A binder for this site on the VapC family toxin of Moraxella boevrei, from a type II toxin-antitoxin system, faces a mixed, largely helical surface. It must cover nonpolar side chains without stranding the polar groups among them, which give up contact with water when buried. Every structure and outcome here, and so every statement about binding, is computed rather than measured.

Target sequence: MAGLDTNSLVRYLTQDDVLQSQLASDLIDNAQISSLFIPITVILKLEWVLRSRYKFDKYRLIDVIQRLISIQSLQISHENALLNAVWLYRSHSADFADCLQTALTQDENQSPRYTFDQNASKMVDNINYND

Starting minibinder: MLFVARRAAETARRALEAARQTGSPEARRLARDLFQFVIRVGREHRDDDDEEGEEIHKYAFNSRLLLDAFFPGASNQ

Here is the predicted structure of the unmutated complex.
Amino acid sequence: MAGLDTNSLVRYLTQDDVLQSQLASDLIDNAQISSLFIPITVILKLEWVLRSRYKFDKYRLIDVIQRLISIQSLQISHENALLNAVWLYRSHSADFADCLQTALTQDENQSPRYTFDQNASKMVDNINYND
Amino acid sequence: MLFVARRAAETARRALEAARQTGSPEARRLARDLFQFVIRVGREHRDDDDEEGEEIHKYAFNSRLLLDAFFPGASNQ
């Protein structure tokens, strides 16, 4: 069992460094089933890095996250919330962080989520303070 | 239909996890069949846009994601 940081996933996904991307790929492609742990906060940081530094648009971000869920060697924390967050992100204009927070709140049976964000308040189980 | 779709999707996820851990072909077949069932329910209710319909759509979406990822070729779209 081992954990992966955000940069390991960036190297794997973008293949932007000849040596480091090969090392990340060798590890991820050859590891045992569910033996590489990814904390959910790494997923959140990954989204930000790919969007801000690699200019991934929304649909490419969705594809990347779906790909990570499908990799047999990876065990992503809060996977049910992640699946639901991707559904929300695909269906709404709110950013990924708000979608993930909504899904995590739902999984803990602690909905509704209060927010000042107008786009997020349009999602199910979100309440804007202004009403 | 929402209760049935939710139960099938939850059971499919558990069966998939068991199949990945044990190699059980029976657990694998159950997971595939239940994901396909939930996807079909989603198609039959694709025009339902109330709260219940949206939940069905969510379960169908998540089921297709997992079916495509772990059972390549099983859902030819």

Mutations always refer to the binder. The starting design, which cannot be placed reliably on the target, is the first running best.

## Variant 1

Q: What does R13F/H57F/K58P do?

A: It is expected to reduce affinity, though comparing two designs without reliable poses is tentative. Phenylalanines replace polar side chains in helices 1 and 3. Proline, which lacks a backbone NH, may disturb helix 3.

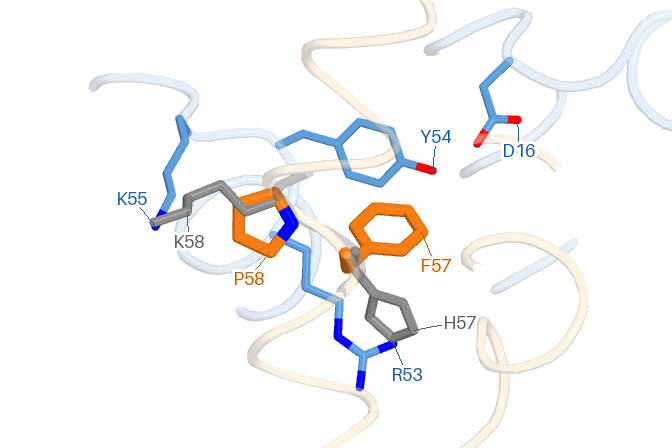
K58P and H57F near target D16, R53, Y54 and K55, with the old binder laid onto the new pose, old side chains gray, new ones orange and target residues blue. In every panel, a dashed line is a polar contact in that particular model; the text follows the consensus of the predictions, so the two can differ.

## Variant 2

Q: How does K58P/L66Y fare?

A: Again, affinity is expected to fall. Helix 3 receives the same proline and a bulkier side chain at 66. The placement remains uncertain, so neither can be singled out.

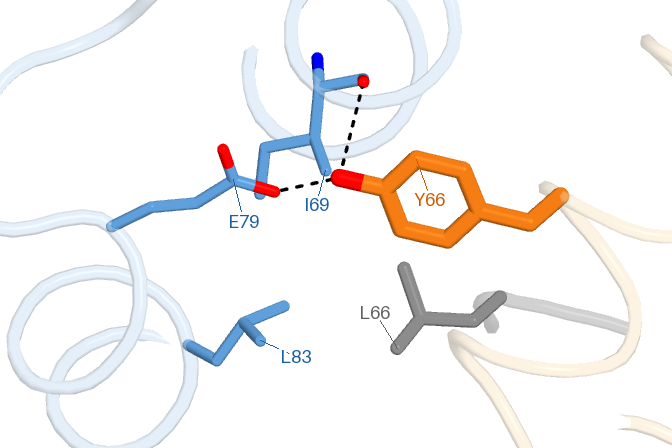
L66Y with target I69, E79 and L83.

## Variant 3

Q: What follows from R20Y/E54Y/L66I?

A: This variant is expected to reduce affinity. Tyrosines replace charges in helices 1 and 3, and isoleucine suits a helix less well than leucine. There are no dependable contacts to explain the result.

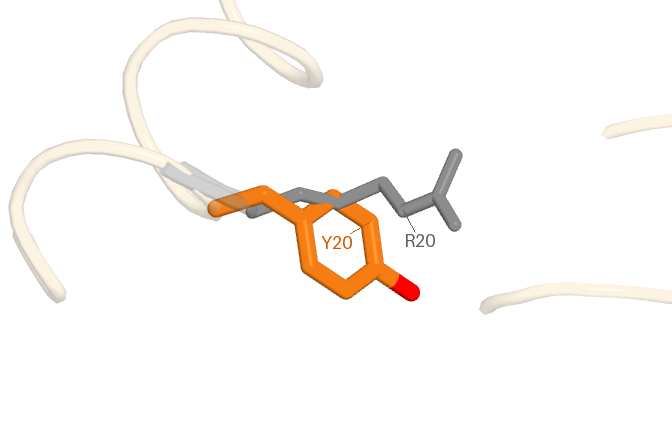
R20Y, with the old binder laid onto the new pose and no target residue close enough to draw.

## Variant 4

Q: What about R13K/L65K/A69E?

A: Lower affinity is expected. Position 13 stays positive, while two nonpolar residues of helix 3 become charged. That could make the helix costlier to bury, but no settled pose supports the idea.

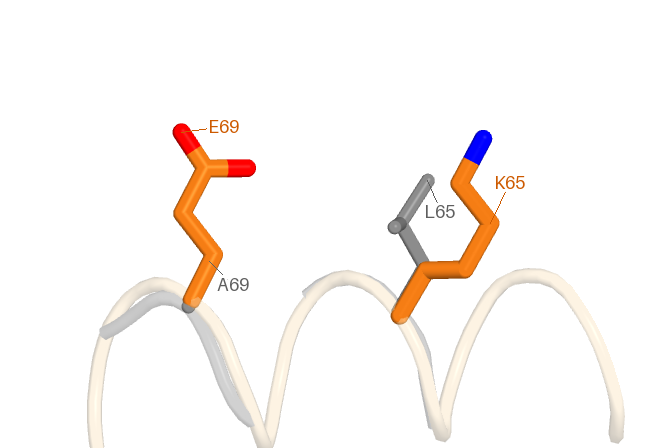
L65K and A69E, with the old binder laid onto the new pose and no target residue within drawing range.

## Variant 5

Q: How does H57R/K58R/F61L compare?

A: The trio is expected to reduce affinity. Helix 3 gains two arginines and loses the rings at 57 and 61. The binder still has no clear position, leaving the cause open.

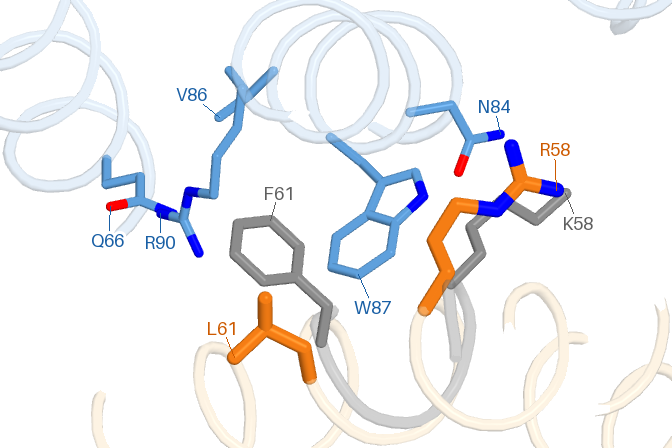
F61L and K58R with target Q66, N84, V86, W87 and R90.

## Variant 6

Q: What is the effect of E54Q/N62S/L65M?

A: Affinity is expected to stay about the same. Helix 3 does now settle on the target: binder M65 lies against target Q66, L83 and V86, binder S62 meets target L83, and binder Q54 grazes target W87. These contacts bring no clear advantage, and the starting design remains the running best.

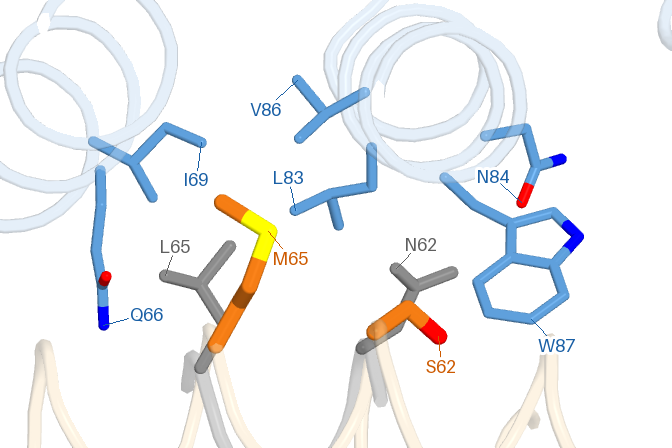
L65M and N62S with target Q66, I69, L83, N84, V86 and W87.

## Variant 7

Q: Where does H57V/F61Y lead?

A: A drop in affinity is expected. In helix 3, a branched aliphatic group replaces histidine and the ring at 61 gains a hydroxyl. The pose is too uncertain to show which matters.

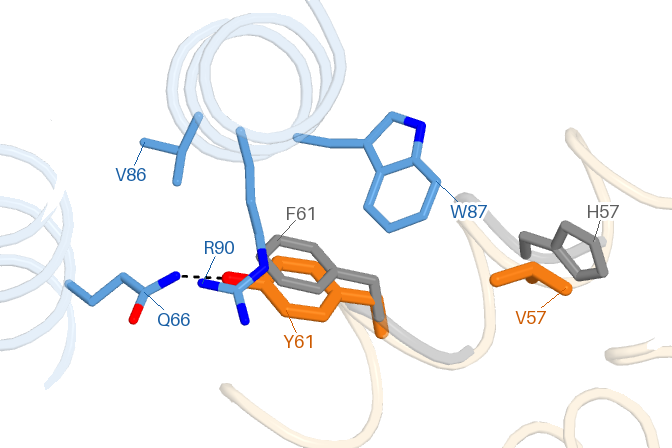
F61Y and H57V with target Q66, V86, W87 and R90.

## Variant 8

Q: What happens with R20H/F61Y/F70L?

A: Together they are expected to reduce affinity. Position 20 in helix 1 loses reach and most of its charge, and both mutated phenylalanines belong to helix 3. No trustworthy interface emerges to account for the decline.

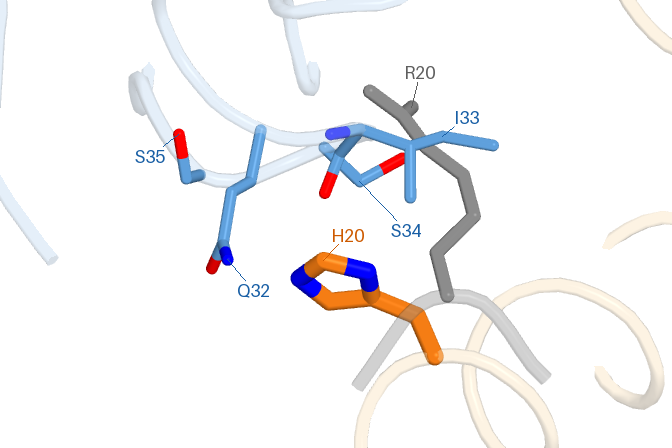
R20H near target Q32, I33, S34 and S35, with the old binder laid onto the new pose.

## Variant 9

Q: How does E54D/F61L perform?

A: Affinity is expected to decrease. The pair shortens an acid and removes an aromatic ring in helix 3. Loss of F61 recurs among the unfavorable variants, but always alongside other mutations and without a reliable pose.

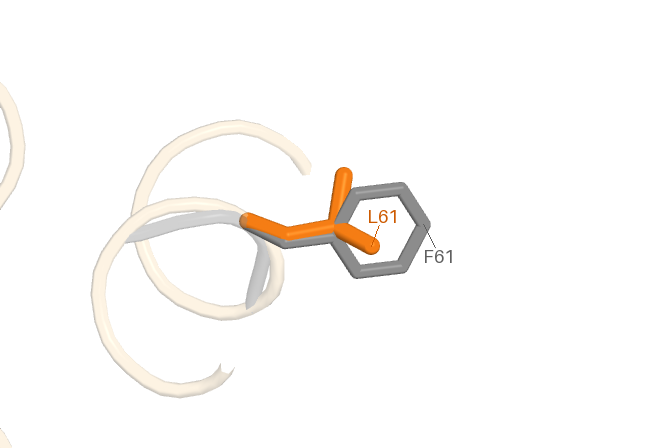
F61L, with the old binder laid onto the new pose and no target residue near enough to draw.

## Variant 10

Q: And R20H/E54L?

A: This too is expected to reduce affinity. It trades a long cation in helix 1 for histidine and an acid in helix 3 for leucine. With the binder's position unresolved, contacts offer no explanation.

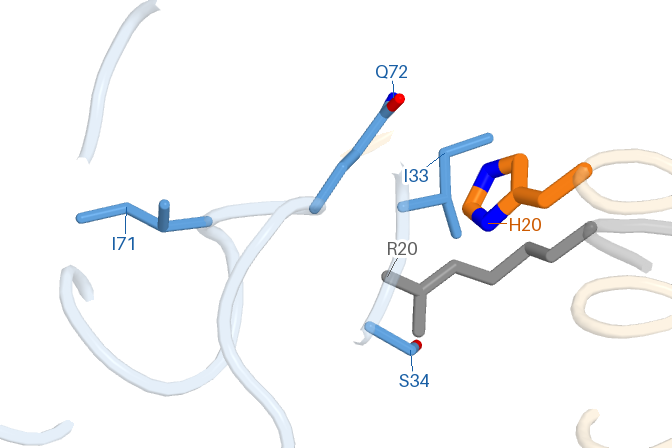
R20H with target I33, S34, I71 and Q72.

## Variant 11

Q: What does K58R/L65F bring?

A: It is expected to enhance affinity greatly, and becomes the running best. A previously unplaced helix 3 now has a defined seat. Binder F65 nestles against target I65, Q66, I69, L83 and V86, and its backbone hydrogen-bonds to target Q66. Binder R58 hydrogen-bonds to target N84 and rests against both that residue and target W87.

A broad, rigid ring plausibly covers this mostly aliphatic patch better than leucine or methionine. Arginine's flat guanidinium group can both donate hydrogen bonds and lie along an aromatic surface. Neither mutation is tested alone, so they share the credit, and variant 5 shows that R58 does not help in every setting.

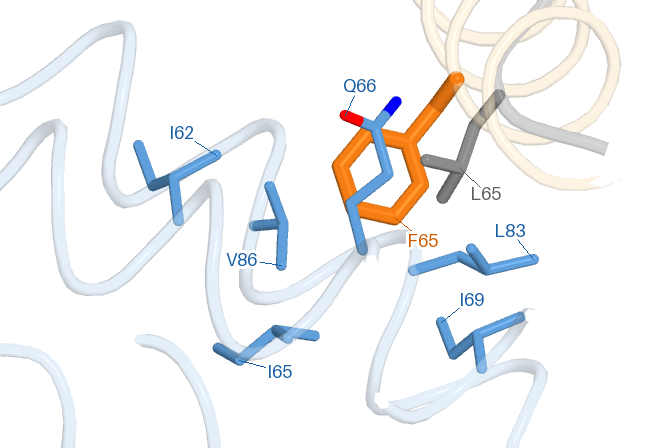
L65F with target I62, I65, Q66, I69, L83 and V86.

## Variant 12

Q: What comes of R13I/F65Y/F70S?

A: A large reduction in affinity is expected, and the pose is no longer dependable. In the running best, binder R13 hydrogen-bonds to target N80, which an isoleucine side chain cannot do. Binder F70 lies against target I69 and S70, where serine offers less surface. Tyrosine at 65 would bring a hydroxyl to the nonpolar patch around target I65 and L83. Any of these could contribute.

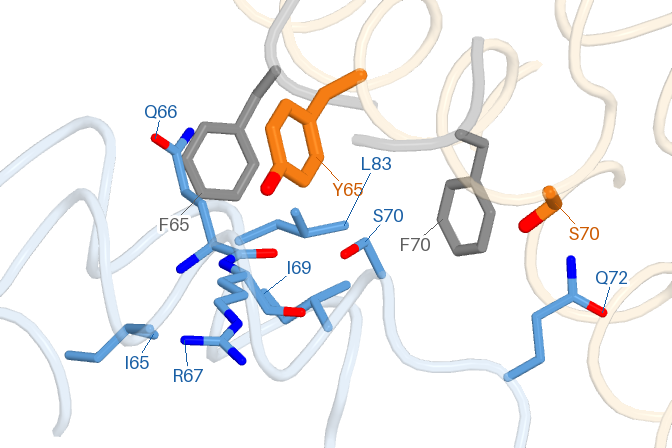
F65Y and F70S with target I65, Q66, I69, S70 and L83.

## Variant 13

Q: What does F61I do by itself?

A: It is expected to reduce affinity sharply. Binder F61 sits against target V86, W87 and R90, whereas isoleucine leaves the binder without a reliable placement. Since both residues are hydrophobic, the ring's shape and aromatic face probably matter beside the target's tryptophan and arginine. The earlier variants with leucine or tyrosine here are consistent with a specific preference for phenylalanine.

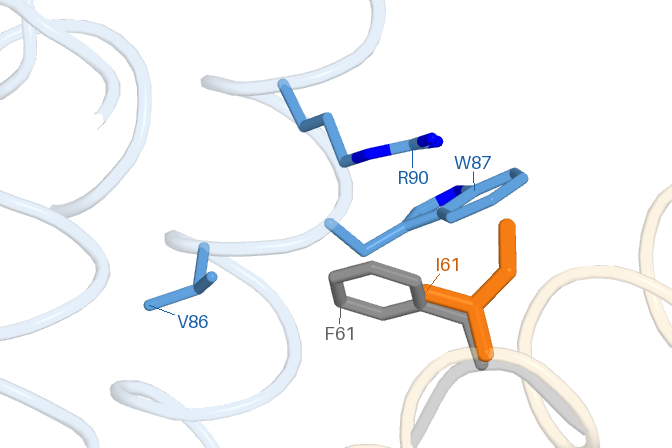
F61I near target V86, W87 and R90, with the variant laid onto the earlier design's pose.

## Variant 14

Q: How does R13M/E54T turn out?

A: Much lower affinity is expected, and the binder's position again becomes uncertain. Methionine is long but cannot reproduce the hydrogen bond from binder R13 to target N80. Binder E54 only brushes target W87, which makes R13 the likelier cause, although threonine could also weaken helix 3.

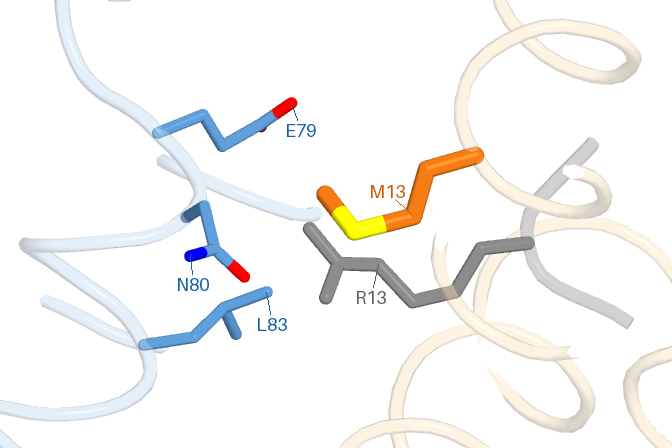
R13M with target E79, N80 and L83.

## Variant 15

Q: What is the effect of F70H alone?

A: This mutation is expected to enhance affinity, and it carries forward with K58R/L65F. The new histidine in helix 3 keeps phenylalanine's contact with target I69 but gives up the one with target S70. Binder A69 now meets that serine, and binder R20 gains a hydrogen bond to target S34, in a loop. A smaller, more polar ring may let the binder settle differently, so the benefit could arise away from the mutation itself.

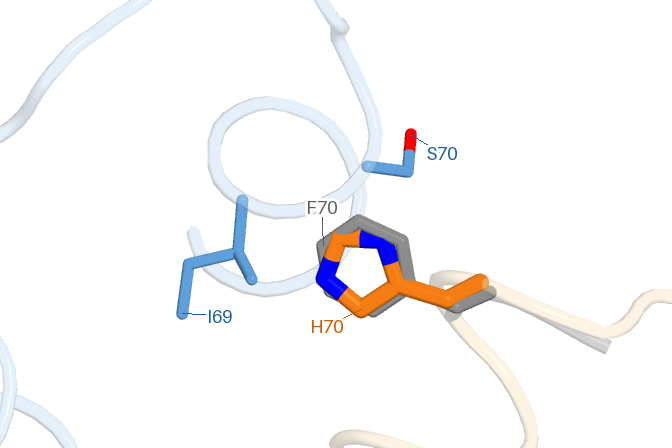
F70H with target I69 and S70.

## Variant 16

Q: What does N62F/R64Q/D68P change?

A: It is expected to reduce affinity substantially. Binder N62 touches target L83 and hydrogen-bonds to target N84; phenylalanine touches both without that bond. Binder positions 64 and 68 only skim target Q66, before and after. Elsewhere, binder R13 loses its packing against target N80, as does binder R58 against target N84. The bulky ring may displace these arginines, or proline may distort helix 3.

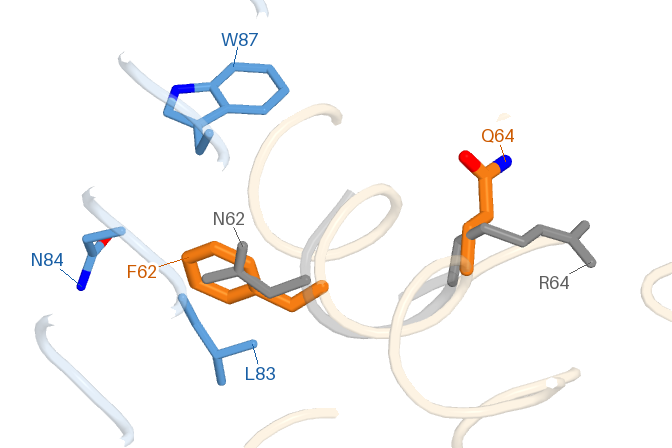
N62F and R64Q with target L83, N84 and W87.

## Variant 17

Q: How does T11A/E44D/N62I fare?

A: Affinity is expected to rise, making this the running best. Binder I62 fits against target L83 and N84, giving up asparagine's hydrogen bond for a nonpolar surface that suits the leucine. That bond thus looks dispensable, and its loss alone is unlikely to explain variant 16. Binder positions 11 and 44, in helices 1 and 2, make no consistent target contact before or after. I62 is the plausible contributor, but the other mutations could act through the fold.

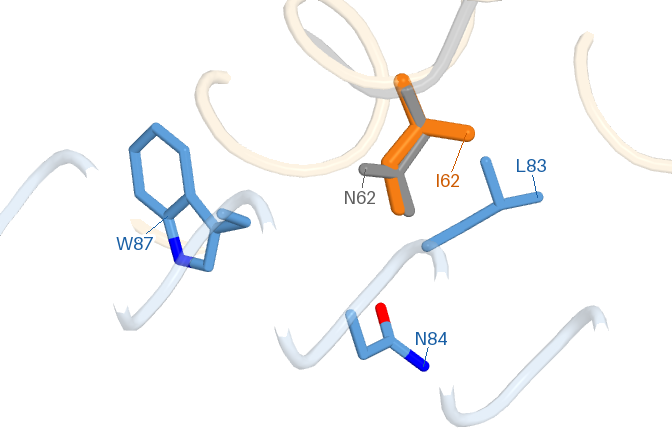
N62I with target L83, N84 and W87.

## The overall best

The best design carries T11A/E44D/K58R/N62I/L65F/F70H. It has a confidently modelled interface and is expected to bind far more strongly than the start.

Final sequence: MLFVARRAAEAARRALEAARQTGSPEARRLARDLFQFVIRVGRDHRDDDDEEGEEIHRYAFISRFLLDAHFPGASNQ

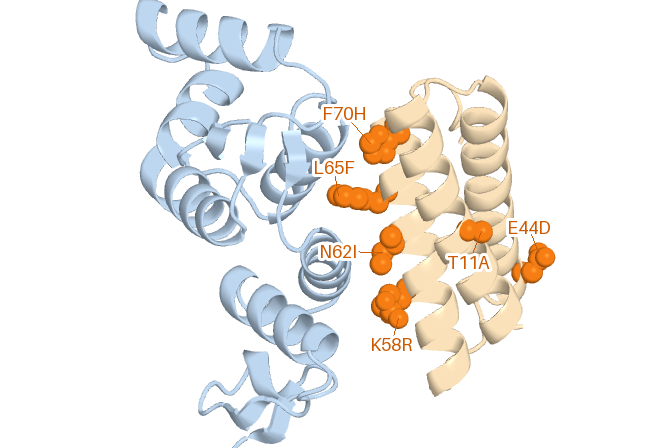
The whole final complex, with the target pale blue, the binder pale orange and side chains that differ from the start as orange spheres.

## What this target wants

The predictions favor an interface carried by binder helix 3, with phenylalanine at 65 over target I62, I65, I69, L83 and V86, and phenylalanine at 61 against target V86, W87 and R90. Medium-sized aliphatic residues, binder I62 and L66, cover target L83. Small rings flank this core, with binder H57 on target W87 and binder H70 on target I69, while binder A69 meets target S70.

Polar target residues are served by long hydrogen-bond donors. Binder R58 reaches target N84, and from helix 1, binder R13 reaches target N80 and binder R20 reaches target S34 and Q72.

The predictions argue most directly against replacing binder F61 with isoleucine. With less certainty, because the mutations come in groups, they disfavor replacing binder R13 or R20, putting a charge or hydroxyl at 65 or a bulky ring at 62, and introducing proline into helix 3.